# Mutating a minibinder against an IS200/IS605 family transposase

The target is an IS200/IS605 family transposase from Pseudomonadota, possibly one domain of it.

Target sequence: MLVFITKYRKPILGDLHHASFGQCAAEVCRDFGAELKECDGEADHVHMLIEYGPTVQLSVLVNSLKAVTSRRLRNEFLDLRGAYSKPVLWSRSYFVGSCGGAPLEVIKQYIQNQRG

Starting binder: QNYPVNPAVYLAGEVSMEEMLRISDIIEEVIDANGGDVTPDEFERIERQIWRRLAREGIKATITIRFEDLQ

Backbone model:
């Protein structure tokens, strides 16, 4: 499970934003040899269930997810561009659902339990 | 380039979404108070400040925080 939170927790994400995010995130995951299995969220965050092998560097995937989705969503949606004075969308931190470094199997189970 | 890090918060136990949002707020506030971007030389100091804030707000160590310098 990966969780991104909007910068300053602004409640700005609607259904169209989530749909575009999911499409963009799925493309990024495929480029890394990973798979976005599920993607949902609320107005101030997104949840992602990502299946990836042990050779994927998670921090590099996350950096690309944040950079690409921020750029593409801000380019596509004027309200996201207007929400911030700087070219930003996501908070710096991100959350990883894992139990002591068992990333692939545990992450899949954790996110399935968190989807609502 | 030695530009911004994305602090990873690994969940080692049950953490509610409400707690995740509070943890995110705390991390953002500490980083902003230290100039907004964190260099590798600052990782340990910034993390200590984050843990101090987490303890003060009653958030127990069910998480691991990892800073990584992204190129």
């Amino acid at each position: 499970m990966l969780v991104f939170i909007t910068k300053y927790r602004k409640p700005i994400l609607g259904d169209l934003h989530h749909a575009s995010f999911g499409q963009c995130a799925a493309e990024v995951c495929r480029d890394f040899g990973a798979e976005l299995k599920e993607c949902d969220g609320e107005a101030d965050h997104v949840h992602m269930l990502i299946e990836y092998g042990p050779t994927v560097q998670l921090s590099v995937l996350v950096n690309s997810l944040k950079a690409v989705t921020s750029r593409r969503l801000r380019n596509e949606f004027l309200d996201l561009r207007g929400a911030y004075s700087k070219p930003v969308l996501w908070s710096r931190s991100y959350f990883v659902g894992s139990c002591g470094g068992a990333p692939l199997e545990v992450i899949k189970q954790y996110i399935q339990n968190q989807r609502g | 380039q030695n530009y911004p890090v994305n602090p990873a918060v690994y969940l080692a136990g049950e953490v509610s979404m409400e707690e995740m949002l509070r943890i995110s707020d705390i991390i953002e506030e500490v980083i902003d108070a230290n100039g907004g971007d964190v260099t590798p030389d600052e990782f340990e100091r910034i993390e200590r400040q984050i843990w101090r804030r987490l303890a003060r707000e009653g958030i127990k160590a069910t998480i691991t925080i990892r800073f990584e310098d992204l190129q």

All structures and changes in binding described here are computed, not measured.

## 1. D25E+E68H

From what the model says, D25E+E68H likely has little effect on binding, so the starting design remains the running best. In the binder's first helix, Glu25 preserves the salt bridge that aspartate makes to target Arg9. On its second strand, His68 gives up glutamate's hydrogen bond to target Ser59, while elsewhere binder Asn6 gains one to target Asn63.

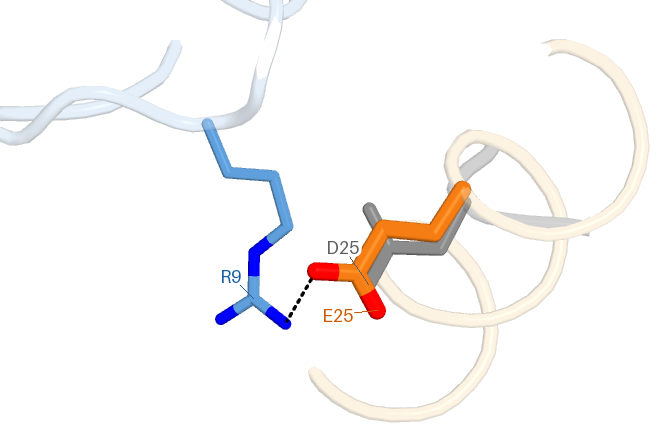
D25E beside target Arg9, with the old side chain gray, the new one orange and the target blue. Only one of the repeated predictions is pictured each time, with dashes for its possible hydrogen bonds; some don't hold up in repeat predictions, and the text doesn't count them.

## 2. A8W

With A8W, the binder is predicted to bind far less strongly, and the mutation is dropped. This first-strand position still rests against target Tyr94, but binder Asn6 loses its packing on that tyrosine and binder Pro7 its backbone hydrogen bond. The bulky indole probably disturbs the pairing of binder and target strands.

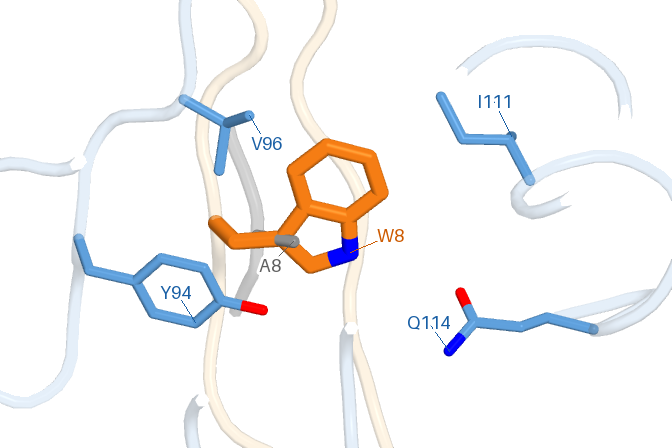
A8W with target Tyr94, Val96, Ile111 and Gln114.

## 3. M17N+I27V

The M17N+I27V mutant falls far below the running best in the predictions and is set aside. Both mutations shorten first-helix side chains: Asn17 only grazes target His45 and His47, where methionine packs, and Val27 scarcely reaches target Ser93. The binder shifts, and its Ser24 loses a hydrogen bond to target Ser91. Reduced nonpolar packing is a plausible cause, though neither mutation is tested alone.

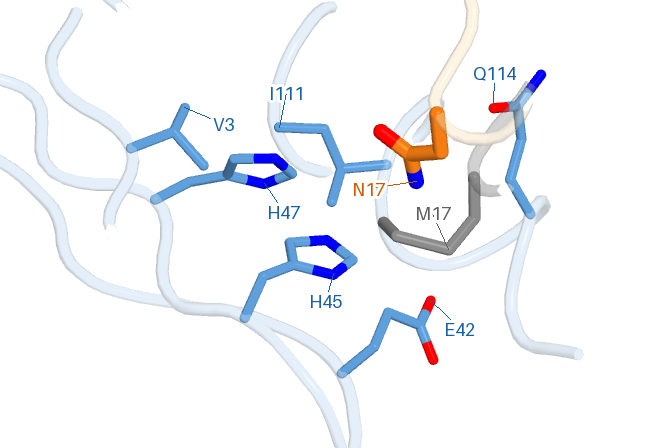
M17N near target Val3, Glu42, His45 and His47.

## 4. L11D+M20F

L11D+M20F is expected to lower affinity sharply and is not kept. In the running best, Leu11 of the first strand lies against target Val96 and Gly97, and helical Met20 against target Phe95. The mutant cannot be placed reliably on the target. Burying aspartate's charge in this nonpolar patch may be costly, but the rigid ring of binder Phe20 could also contribute.

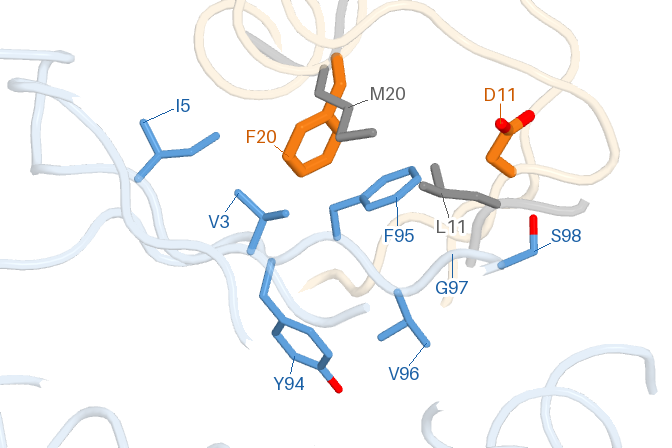
L11D+M20F with target Phe95, Val96, Gly97 and their neighbors.

## 5. M20R

According to the model, M20R likely diminishes binding, so methionine stays. Arginine still meets target Phe95, but binder Leu11 no longer packs against target Val96. The large guanidinium group may unsettle the nonpolar cluster around it.

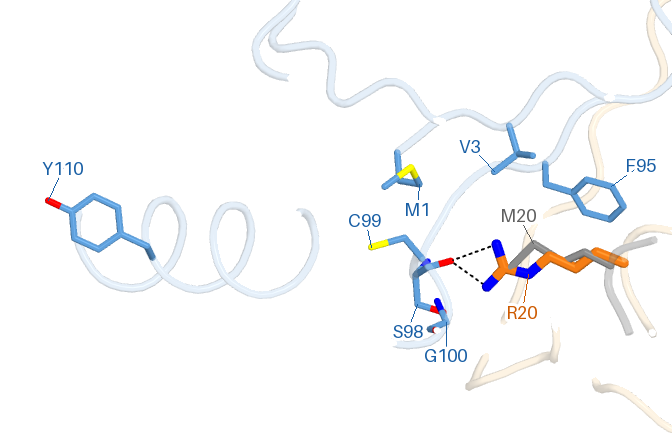
M20R near target Met1, Val3 and Phe95.

## 6. E28L

A binder carrying E28L is predicted to bind much more weakly, and the mutant is discarded. From the first helix, Glu28 forms salt bridges with target Lys7 and Arg92 and a hydrogen bond to the latter's backbone. Leucine can do none of this, which probably explains why no dependable binding arrangement emerges.

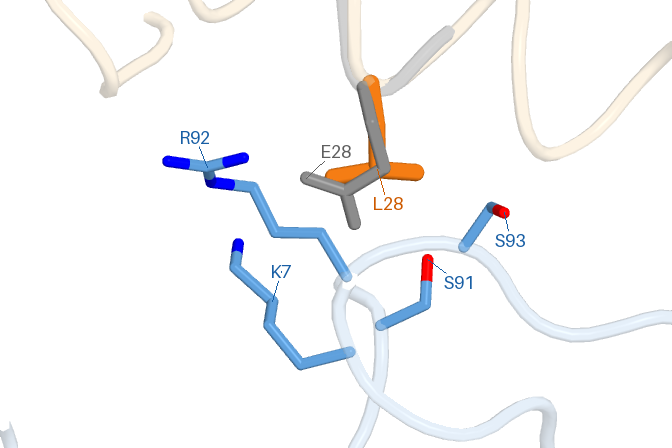
E28L overlaid on the running best's pose, beside target Lys7, Ser91, Arg92 and Ser93.

## 7. E28K

In predicted binding, E28K trails the running best by a wide margin, so Glu28 is retained. The binder's placement is again uncertain. Lysine would bring positive charge toward target Lys7 and Arg92, but since neutral leucine also fares badly, losing the carboxylate may be explanation enough.

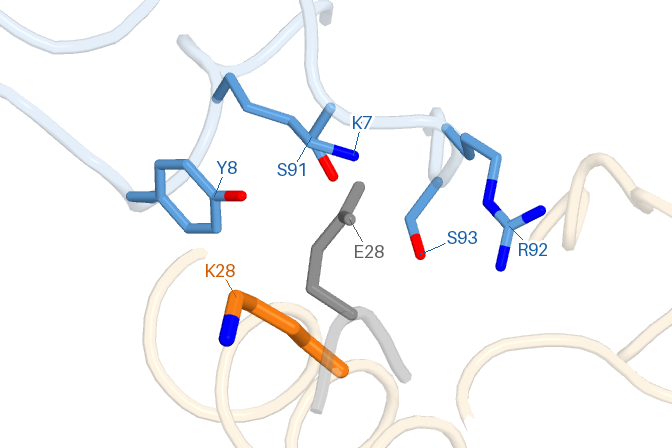
E28K with target Lys7, Tyr8, Ser91, Arg92 and Ser93.

## 8. P7V

P7V is expected to raise affinity, and this mutant becomes the running best. Val7, in the first strand, keeps proline's packing against target Arg92 and Ser93 and its backbone hydrogen bond with target Tyr94, and adds a backbone bond with Arg92. Unlike proline, valine has an amide hydrogen to donate and favors β-structure, so extended strand pairing is the likely benefit. Among other adjustments, binder Glu68 switches its hydrogen bond from target Ser59 to Tyr94.

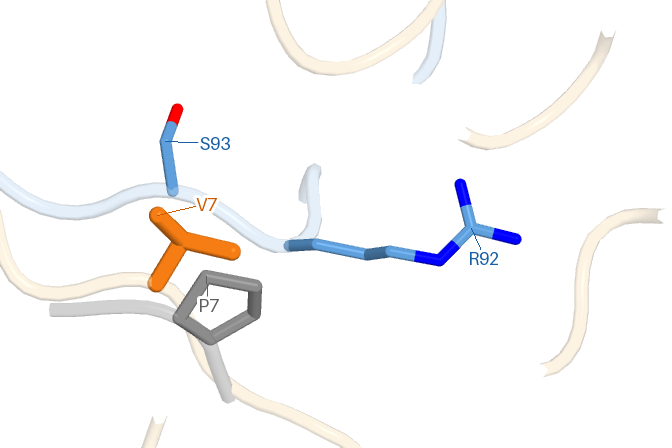
P7V beside target Arg92 and Ser93.

## 9. Y10F

The model suggests that Y10F leaves binding about the same, and it is not adopted. The first-strand ring still lies against target Val96, although contact with target Ile111 lapses. The tyrosine hydroxyl appears dispensable.

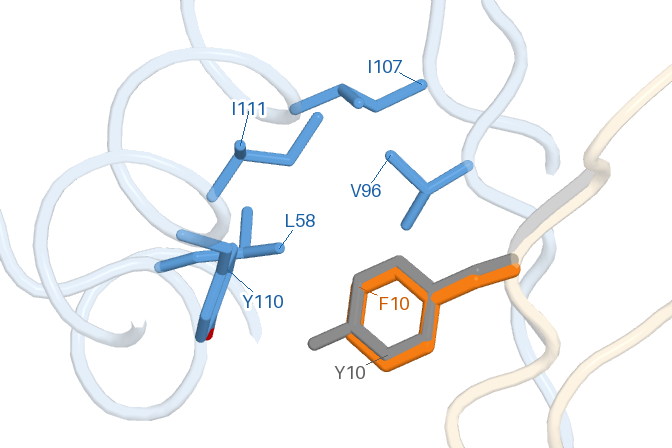
Y10F near target Val96, Ile107, Tyr110 and Ile111.

## 10. L21H

Given L21H, the binder is predicted to bind about as strongly, and leucine stays. Histidine maintains this helical position's packing against target Ile5 and Arg9 and adds a hydrogen bond to target Asp44. The cost of stripping water from a polar ring may offset that bond.

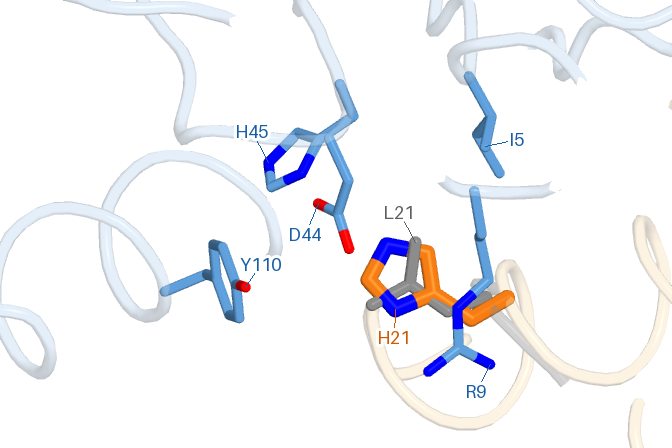
L21H near target Ile5, Arg9, Asp44 and His45.

## 11. M20K

The M20K mutant roughly matches the running best in the predictions and is not carried forward. Lys20 packs against target Val3 as well as Phe95, its methylene chain perhaps standing in for methionine. Positive charge alone therefore seems an unlikely explanation for the M20R result. Side-chain shape may matter, although lysine is tested with P7V present and arginine without it.

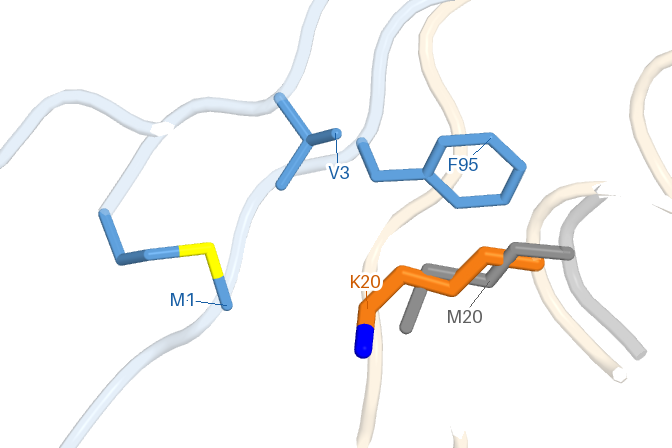
M20K with target Met1, Val3 and Phe95.

## 12. L21K+D32E

L21K+D32E is expected to leave affinity essentially intact, and the running best stands. Binder Lys21 gains a salt bridge with target Asp44 but leaves target Ile5 and sits near the like charge of target Arg9, effects that may cancel. Farther along the helix, Glu32 preserves aspartate's salt bridge with target Arg92.

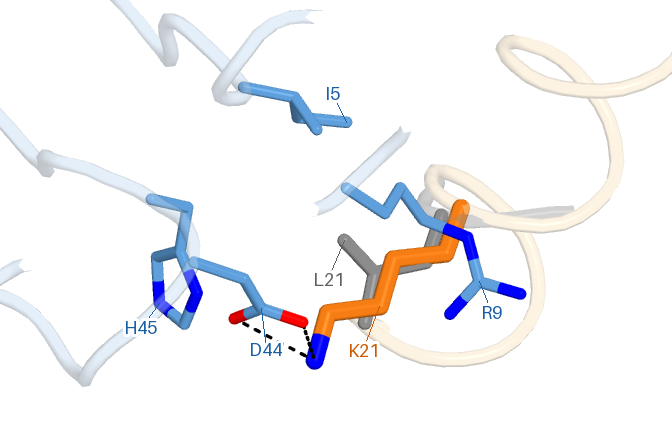
L21K with target Ile5, Arg9, Asp44 and His45.

## 13. E14P

By the model's account, E14P likely makes little difference to binding, and it is not retained. Neither glutamate nor proline at this binder loop position makes lasting contact with the target, which may explain the tolerance.

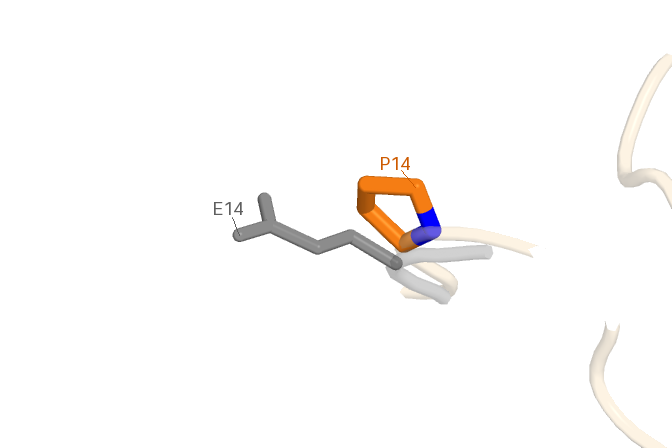
E14P, with no target residue close enough to draw.

## 14. Y10F+L70V

With Y10F+L70V, predicted binding is about as strong as before, and neither mutation is kept. Binder Phe10 again holds target Val96 while releasing target Ile111. In the binder's terminal loop, Val70 touches target Asn63 as leucine does, so the smaller side chain seems sufficient.

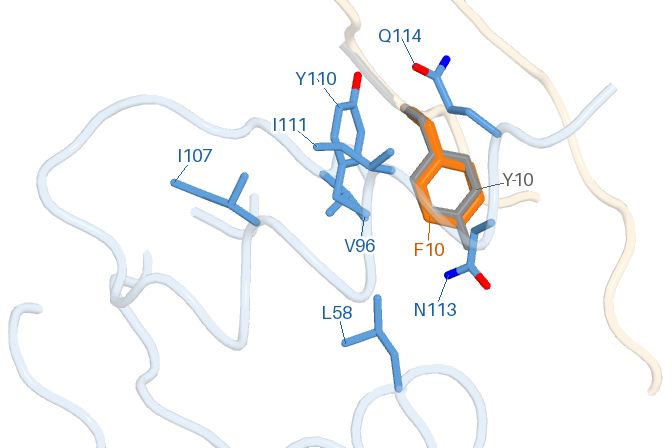
Y10F with target Val96, Ile111 and surrounding residues.

## 15. A12L+D25E

The A12L+D25E mutant outperforms the running best in the predictions and replaces it. The contacts do not explain why. In a binder loop, Leu12 has no persistent target partner, just like alanine, and helical Glu25 keeps the existing salt bridge with target Arg9. D25E brings no evident gain alongside E68H, but neither mutation here is tested alone, so the credit belongs to the pair.

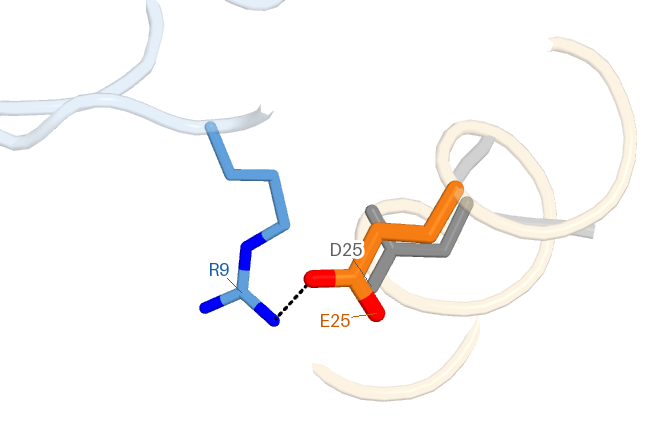
D25E beside target Arg9.

## 16. L11W

L11W is expected to lower affinity greatly and is rejected. Binder Trp11 keeps the backbone hydrogen bond with target Val96, still packs along target Phe95 to Gly97, and even reaches target Met1. Elsewhere, however, binder Met17 parts from target Val3 and binder Arg66 loses its packing against target Gln114. The indole may be too large to fit without disturbing the wider interface.

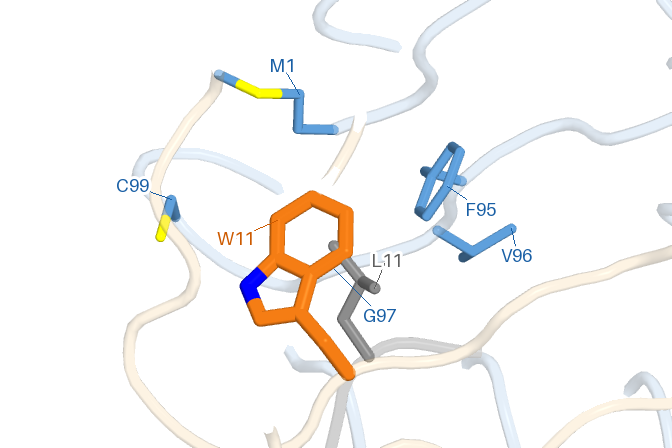
L11W with target Met1, Phe95, Val96, Gly97 and Cys99.

## The resulting design

The best design overall carries P7V+A12L+D25E. It is predicted to bind far better than the starting binder, with a confidently modelled interface.

Final binder: QNYPVNVAVYLLGEVSMEEMLRISEIIEEVIDANGGDVTPDEFERIERQIWRRLAREGIKATITIRFEDLQ

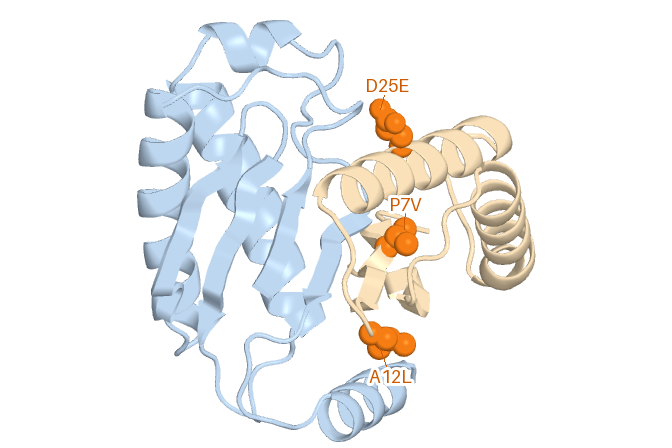
The final complex, with the target pale blue, the binder pale orange and the side chains changed by P7V+A12L+D25E as orange spheres.

## What the target wants from a binder

The predictions favor a binder strand, positions 7 to 11, whose backbone pairs with target Arg92, Tyr94 and Val96. Valine suits position 7 better than proline. Alanine at 8 and leucine at 11 serve well, and tryptophan is best avoided at both.

On the binder's helix, they favor acidic residues facing the target's basic ones. Glu28, which engages target Lys7 and Arg92, tolerates neither leucine nor lysine. Either aspartate or glutamate can bridge from position 25 to target Arg9 and from position 32 to target Arg92.

Around target Phe95 and Val3, flexible, largely aliphatic side chains appear preferable, with methionine or lysine acceptable at binder position 20 and arginine disfavored. The combinations L11D+M20F and M17N+I27V should also be avoided. Binder positions 10, 14, 21 and 70 accept the mutations tried, though extra polar contacts from position 21 bring no predicted gain.